# Nanobody variants against a Bacilli nuclease domain protein

The target was a Phage-Barnase-EndoU-ColicinE5/D-RelE like nuclease 3 domain-containing protein from Bacilli, possibly a single domain of it: MELVIKIIGSISEDIKRKLGIKTDINNIIMSDGFIKHLEKRNHQNMYKYLDNVSDIIKNPDYIGVNPREKSASLEYVKLYEDNVLLGIKIDIKKDYFYIAIMHEISNLKLSQRIKNKRLIKFDKK

The starting binder was a 115-residue nanobody: QLQLVESGGGLVQAGGSMRLSCAASRNIIFYSMGWHRQAPGKQRELVAKIIAELPNYADSVKGRFTISRDNTKNTVYLQMNSLKVEDTAVYYCAAREFATQEVYWGQGTQVTVSS

Backbone model:
Amino acid sequence: MELVIKIIGSISEDIKRKLGIKTDINNIIMSDGFIKHLEKRNHQNMYKYLDNVSDIIKNPDYIGVNPREKSASLEYVKLYEDNVLLGIKIDIKKDYFYIAIMHEISNLKLSQRIKNKRLIKFDKK
Amino acid sequence: QLQLVESGGGLVQAGGSMRLSCAASRNIIFYSMGWHRQAPGKQRELVAKIIAELPNYADSVKGRFTISRDNTKNTVYLQMNSLKVEDTAVYYCAAREFATQEVYWGQGTQVTVSS
Repeated sequence: MELVIKIIGSISEDIKRKLGIKTDINNIIMSDGFIKHLEKRNHQNMYKYLDNVSDIIKNPDYIGVNPREKSASLEYVKLYEDNVLLGIKIDIKKDYFYIAIMHEISNLKLSQRIKNKRLIKFDKK
Repeated sequence: QLQLVESGGGLVQAGGSMRLSCAASRNIIFYSMGWHRQAPGKQRELVAKIIAELPNYADSVKGRFTISRDNTKNTVYLQMNSLKVEDTAVYYCAAREFATQEVYWGQGTQVTVSS
């Protein structure tokens, strides 16, 4: 029941090129349902980073594609006091990307995903 | 444009309680909300903020003040208990939009704590 949404940013052409994403869809939305889901998924420690979501989208430290999913399922990581991961999925029918999940990623898991090239470093232009 | 209107201020005895309200002109789901105050001769300071359901407080008010929000009423509250003379100030409601980081301010409400 995703009745309220807000455009929170867009995926850049640089990121699409680096990740091999072939779509003209740009907008990334946040929903009220996503905010409620942070509670249900035991990610309540991520509430304080809601103010930072637009910064993560604009200036991620690491980016990648989740290899376990066939649709474009993106990962954006920003290193604050906690390492914050945004999981971003595409809705072709509604013509937008959306934030599906936000959670902490441990230094160990981050290092493993960098080593296996699931995540790559993103340098701001 | 988001408009914010504070209410509930006034005169109160030290040790007393007061509740401030901030009515927003539209839904506040995608905003962090907060209260600031400015005492005579001082700079405006953050008192409390709330991001979704997560509150945060200035050290000077911890344990005495409680911020809360009711998204169904587009309203933010500040419950102030155990008031001190040094809490005397104009209290401002503030909102910061997640998408743009733009900050919106109310006109302020005077709180005066008498000894």

Residues are numbered sequentially along each chain, not by an antibody scheme. All structures and binding outcomes were computed rather than measured.

The target site combined strand residues (Ile5, Lys6, Ile8, Met30, Ser31), helical residues (Asp32, Ile35, Tyr47, Lys48, Leu50, Asp51, Ser54) and the loop residue Val4. The binder's CDR1 lay mainly across target Val4 to Lys6 and Met30 to Ile35. CDR2 met target Tyr47, Lys48 and Leu50, while CDR3 spanned strands and helix.

## F98W

Binder Phe98, in CDR3, packed against target Met30, Leu50 and Asp51, with a backbone hydrogen bond to Ser54. Tryptophan was predicted to make the binder more potent, and this mutant became the baseline. Trp98 kept those contacts and added target Ile35, so the larger ring probably filled the hydrophobic patch better, although binder Ile51 left target Leu50.

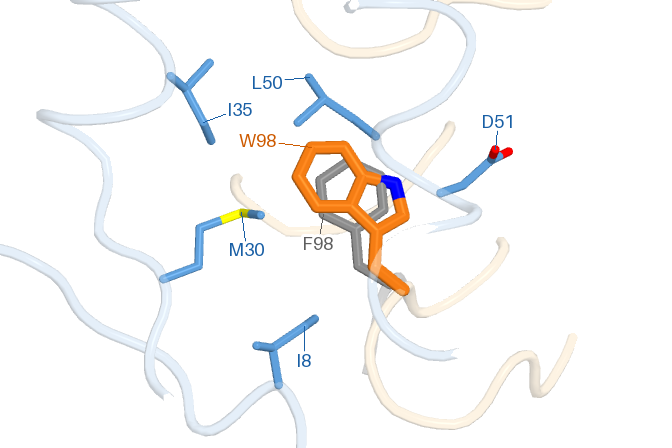
F98W, with the old side chain gray, the new one orange, and target Ile8, Met30, Ile35, Leu50 and Asp51 blue. Throughout, dashed lines are the polar contacts of just the one model drawn; some don't hold up in repeat predictions, and the text doesn't count them.

## A99G

Binder Ala99, in CDR3, rested on target Ile8. Glycine made a poorer predicted binder than the baseline. It only grazed the target, and the backbone hydrogen bond of binder Trp98 moved from target Ser54 to Lys6. Losing the methyl group may have cost packing and loosened the loop.

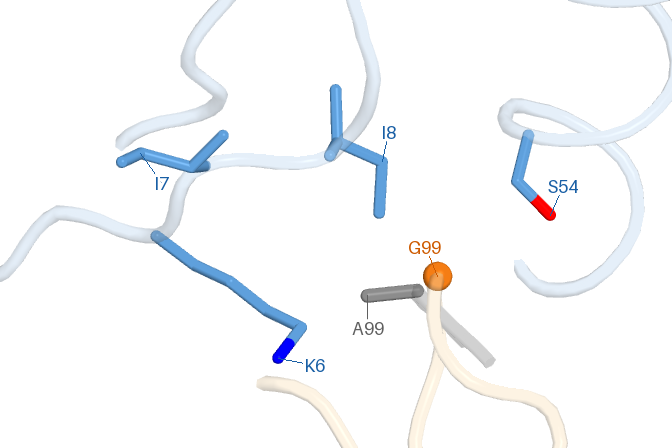
A99G beside target Lys6, Ile8 and Ser54.

## E53R and A99F

Binder Glu53, in CDR2, brushed target Tyr47, while binder Ala99 touched target Ile8. The double mutant's predicted affinity was lower than the baseline's. Arg53 formed a salt bridge with target Glu39, and Phe99 met target Lys6, Ile8, Met30 and Ser54. However, binder Phe30 lost target Ile5 and Ile35, and binder Trp98 lost its backbone hydrogen bond, suggesting that new contacts displaced useful ones.

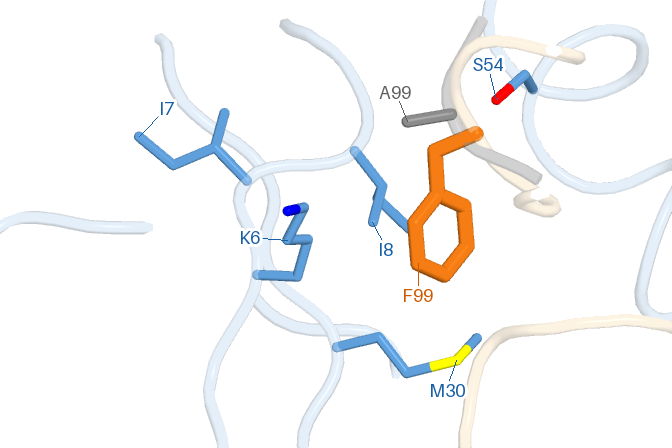
A99F beside target Lys6, Ile8, Met30 and Ser54.

## A52L

Binder Ala52, in CDR2, lay against target Tyr47. Leucine was predicted to be detrimental to binding. It additionally reached target Ile35 and Leu50, but contacts shifted elsewhere: alongside some gains, binder Ile29 lost target Val4 and binder Leu54 lost target Lys48. The added bulk may have nudged the binder out of position.

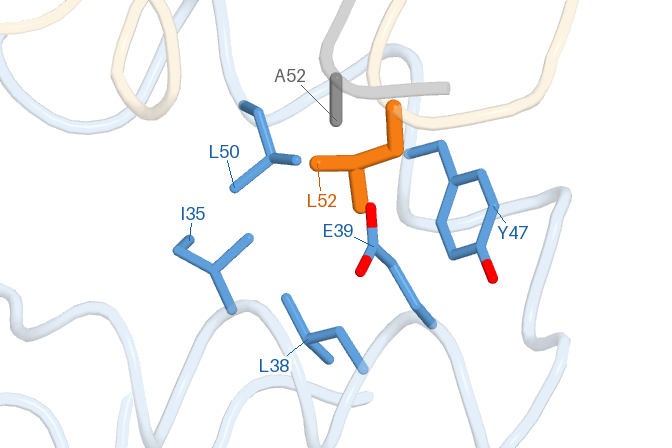
A52L among target Ile35, Tyr47 and Leu50.

## E97D

Binder Glu97, in CDR3, formed a salt bridge with target Lys6. With aspartate, the modelled interface bound better, and the change joined the baseline. The bridge persisted, so the contacts did not explain the gain. A shorter side chain may lose less freedom on pairing.

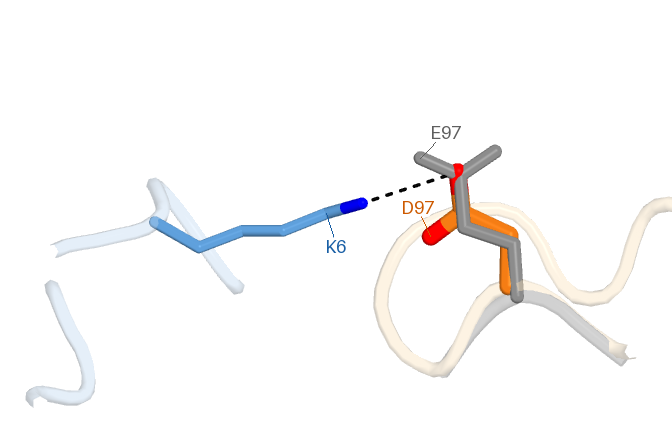
E97D beside target Lys6.

## N56T

Binder Asn56, in CDR2, had no consistent contact with the target. Threonine brought no real departure from the baseline's predicted affinity and was not kept here. It also stayed clear of the target, which probably explained the indifference.

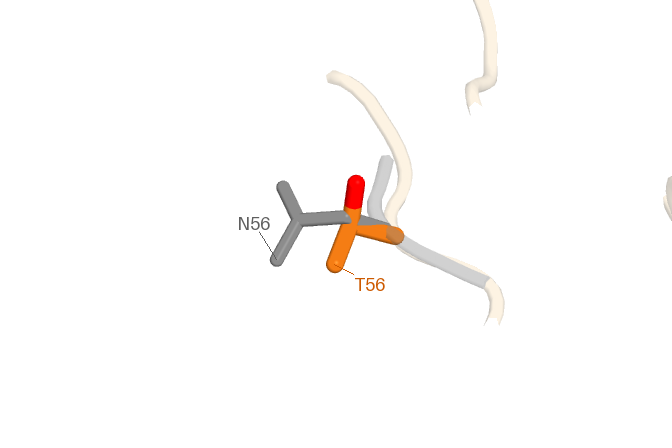
N56T, with no target residue near enough to draw.

## W98K

Binder Trp98 sat against target Met30, Ile35, Leu50 and Asp51. Lysine was predicted to render the binder far less potent than the baseline. This mutant could not be placed reliably on the target, so its contacts were unknown. A flexible, charged chain was probably a poor substitute for a ring on this largely hydrophobic patch.

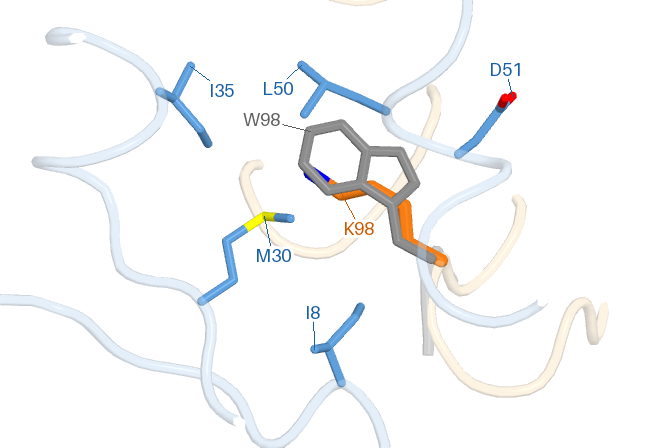
W98K laid onto the baseline's pose, near target Met30, Ile35, Leu50 and Asp51.

## E53R

Binder Glu53, which skimmed target Tyr47, was now changed alone. Arginine made a predicted binder roughly equivalent to the baseline and was not adopted. It bridged to target Glu39, while binder Ile51 lost target Lys48, perhaps offsetting any gain. This result pointed to A99F as the likelier liability in the earlier pair.

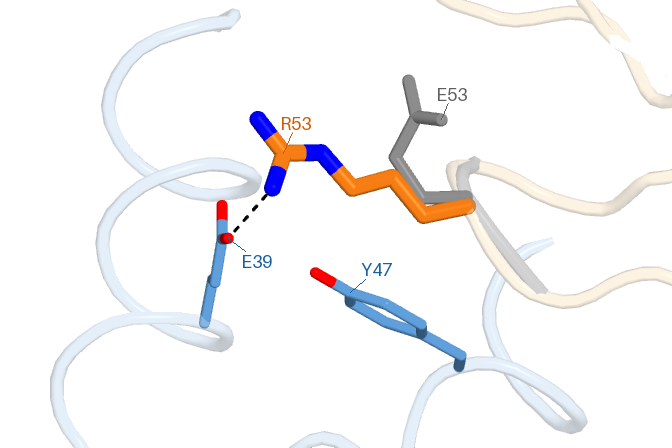
E53R beside target Glu39 and Tyr47.

## F30L

Binder Phe30, in CDR1, touched target Val4, Ile5, Lys6, Met30, Ser31, Asp32 and Ile35. The leucine mutant's computed affinity was far lower than the baseline's. Leu30 lost target Ser31, Asp32 and Ile35, and a new hydrogen bond from binder Tyr31 to target Lys6 did not compensate. The ring was probably needed to span strand and helix.

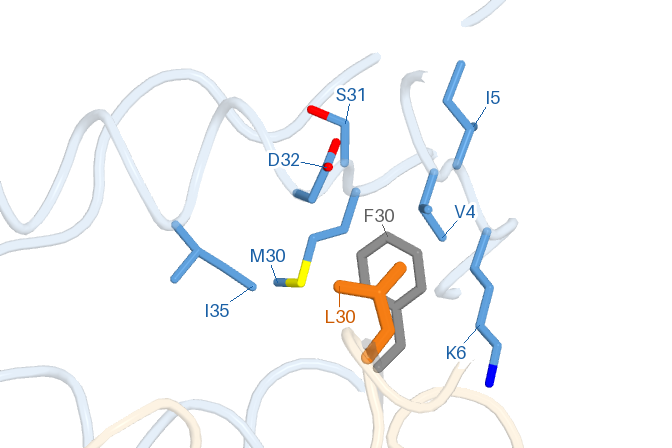
F30L among target Val4, Lys6, Met30, Asp32 and Ile35.

## I51T and W98F

Binder Ile51, in CDR2, contacted target Lys48, and binder Trp98 covered the patch around target Met30. Together, these changes were predicted to harm binding. Thr51 touched target Leu50 instead, and Phe98 lacked target Met30 and Ile35. This fitted the earlier preference for tryptophan, although the effect of I51T was not isolated.

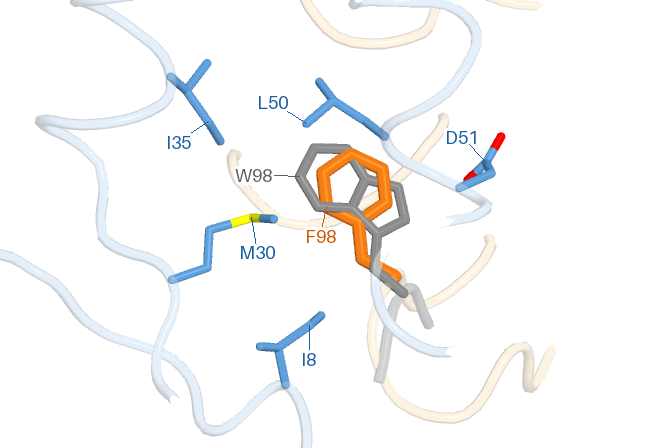
W98F among target Met30, Ile35, Leu50 and Asp51.

## I29F and A99S

Binder Ile29, in CDR1, lay on target Val4 and Asp32, and binder Ala99 on target Ile8. This mutant's modelled interface bound far worse than the baseline's. Phe29 traded target Val4 for Ile35, Ser99 kept target Ile8, and binder Phe30 lost target Asp32. Crowding in CDR1 or a hydroxyl against a nonpolar surface could each have contributed.

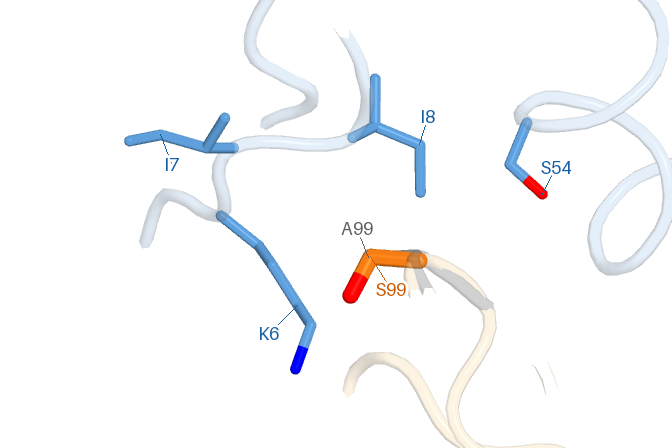
A99S beside target Lys6, Ile8 and Ser54.

## W98H

Binder Trp98 joined ring packing to a backbone hydrogen bond with target Ser54. Histidine brought a large predicted decline from the baseline. It kept target Met30 and Leu50 and hydrogen-bonded to Asp51, but lost Ile35 and Ser54. The polar bond apparently could not replace a broad hydrophobic surface.

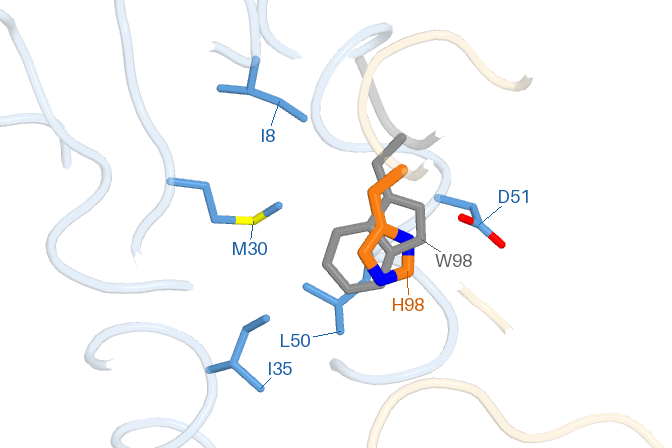
W98H among target Met30, Ile35, Leu50 and Asp51.

## D97S

Binder Asp97 paired with target Lys6. Serine was predicted to leave the binder less potent than the baseline. It made no lasting target contact, and although binder Ala99 now touched that lysine, the missing charge probably mattered more.

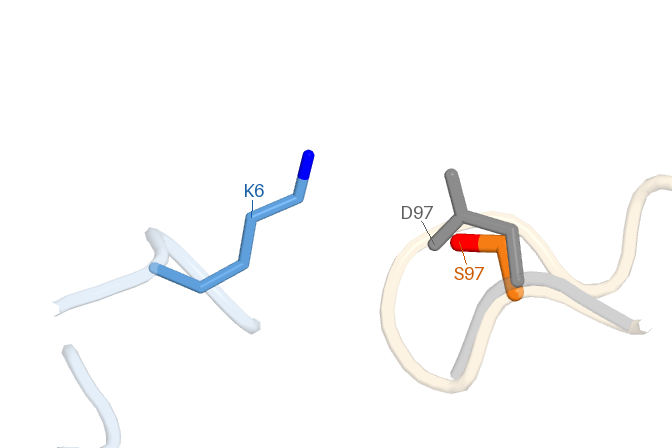
D97S beside target Lys6.

## W98Y

Binder Trp98 reached from target Leu50 and Asp51 across to Met30 and Ile35. Tyrosine made a far poorer predicted binder than the baseline. It held target Leu50, Asp51 and the Ser54 bond but lost Met30 and Ile35. Among the residues with modelled contacts here, only tryptophan reached target Ile35, a plausible source of its advantage.

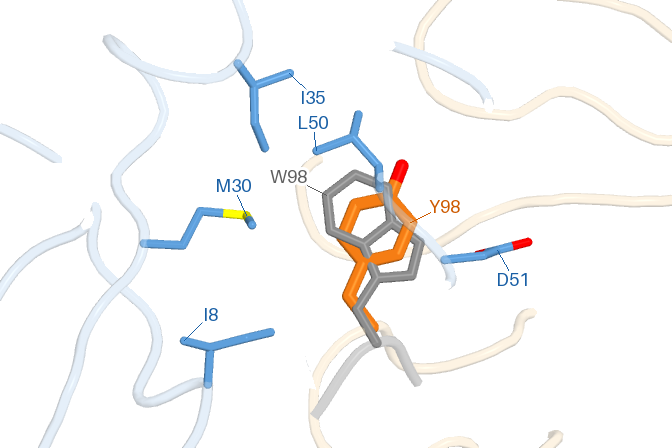
W98Y among target Met30, Ile35, Leu50 and Asp51.

## N56T and R96F

Binder Asn56 lay off the interface. Binder Arg96, in CDR3, had initially bridged to target Asp51 but only grazed it in the baseline. The double mutant's predicted affinity was higher, and both changes were carried forward.

Thr56 stayed out of contact, while Phe96 packed against target Asp51, which gained a salt bridge from binder Lys49. Binder Tyr31 hydrogen-bonded to target Lys6, and binder Ile51 regained target Leu50. In exchange, binder Trp98 stopped packing on target Asp51 and binder Gln101 lost a bond to target Ser54. Since N56T alone had been neutral, R96F probably drove the gain, perhaps by resettling its neighbors.

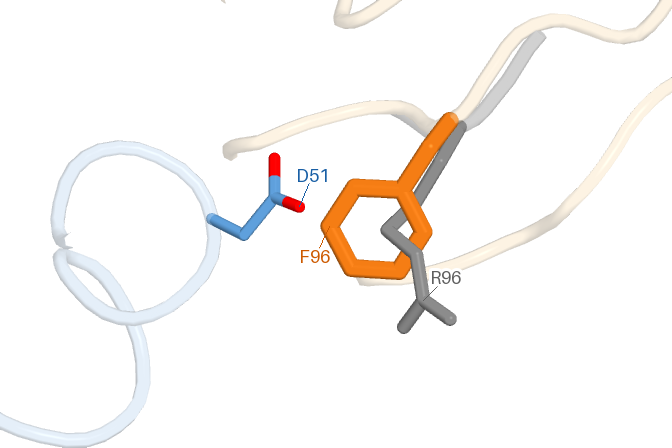
R96F beside target Asp51.

## I29R and S32E

In CDR1, binder Ile29 touched target Val4 and Asp32, and binder Ser32 hydrogen-bonded to target Asp51. The two changes were predicted to be strongly detrimental to binding. No dependable binding arrangement emerged. Glu32 may have repelled target Asp51, or Arg29 may have spoiled nonpolar packing.

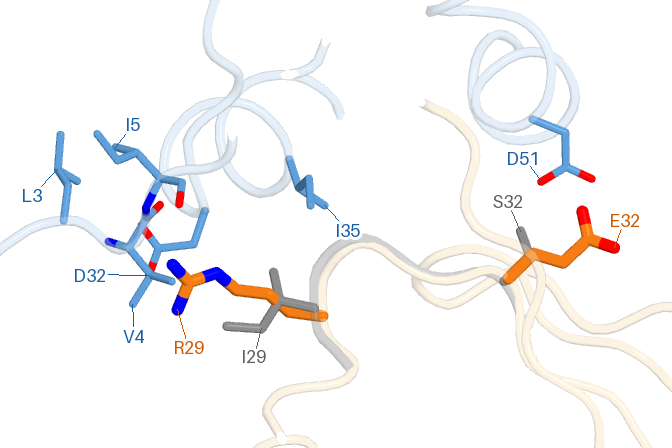
I29R and S32E laid onto the baseline's pose, near target Val4, Asp32 and Asp51.

## D97Y

Binder Asp97 still bridged to target Lys6. With tyrosine, the modelled interface bound far worse than the baseline's. Tyr97 scarcely met the lysine, and binder Tyr31 lost its hydrogen bond to it. As with serine, removing the acid was the likely cause, perhaps aggravated by bulk.

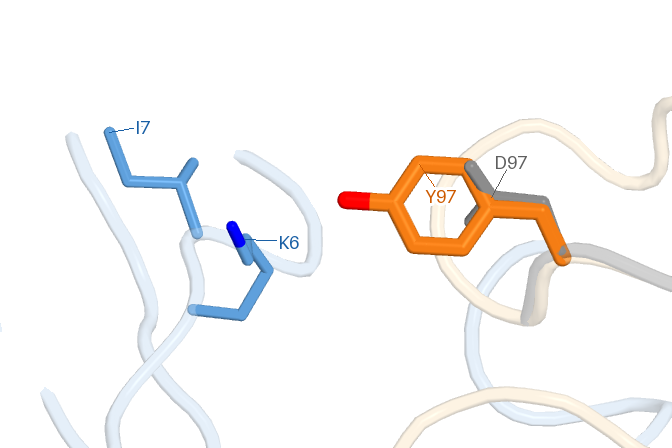
D97Y beside target Lys6 and Ile7.

## N27Y and A99M

Binder Asn27, in CDR1, lightly touched target Val4, and binder Ala99 sat on target Ile8. This mutant showed a steep decline from the baseline in predicted affinity. Tyr27 packed against target Val4, and Met99 spread over target Lys6, Ile7 and Ile8, its backbone bonding to Ser54. Binder Phe30 lost target Ile35 and binder Trp98 lost its backbone bond. Both losses had also accompanied A99F, suggesting crowding at position 99, though neither change was tested alone.

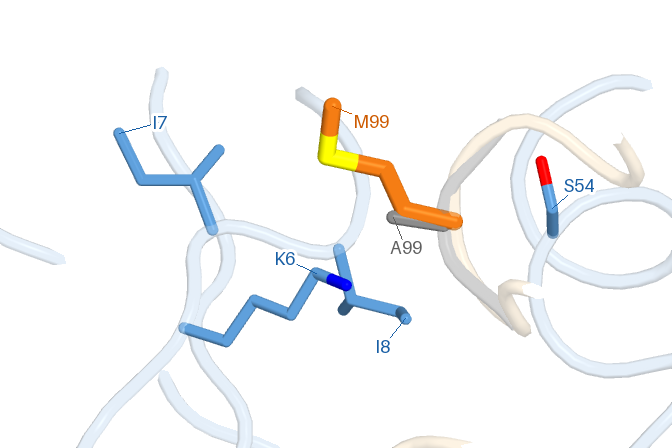
A99M beside target Lys6, Ile7, Ile8 and Ser54.

## The resulting design

The best design carried N56T, R96F, E97D and F98W, and was predicted to bind far better than the start, with a confidently modelled interface: QLQLVESGGGLVQAGGSMRLSCAASRNIIFYSMGWHRQAPGKQRELVAKIIAELPTYADSVKGRFTISRDNTKNTVYLQMNSLKVEDTAVYYCAAFDWATQEVYWGQGTQVTVSS

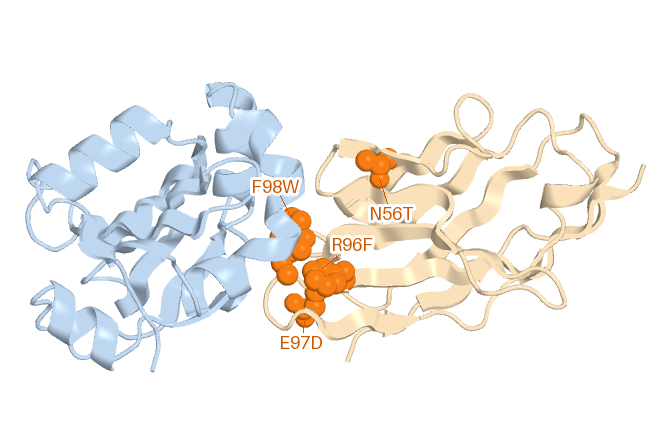
The final complex, with the target pale blue, the binder pale orange and side chains differing from the start as orange spheres.

The predictions favored two aromatic anchors on the binder, Phe30 and Trp98, both reaching target Met30 and Ile35. They also favored an acid at binder position 97, preferably aspartate, facing target Lys6. In the best design, target Asp51 was surrounded by the binder, with packing from Phe96, a salt bridge from Lys49, and hydrogen bonds from Ser32, Trp98 and Gln101. Alanine was preferred at binder positions 52 and 99, while the changes at 53 and 56 mattered little.

The predictions argued against shrinking either anchor, removing the acid at 97, or placing leucine at 52 or glycine at 99. On the weaker evidence of paired changes, they also discouraged bulk or polarity at 99, replacing binder Ile29, and an acid at binder position 32. Extra contacts generally did not pay when they displaced existing ones.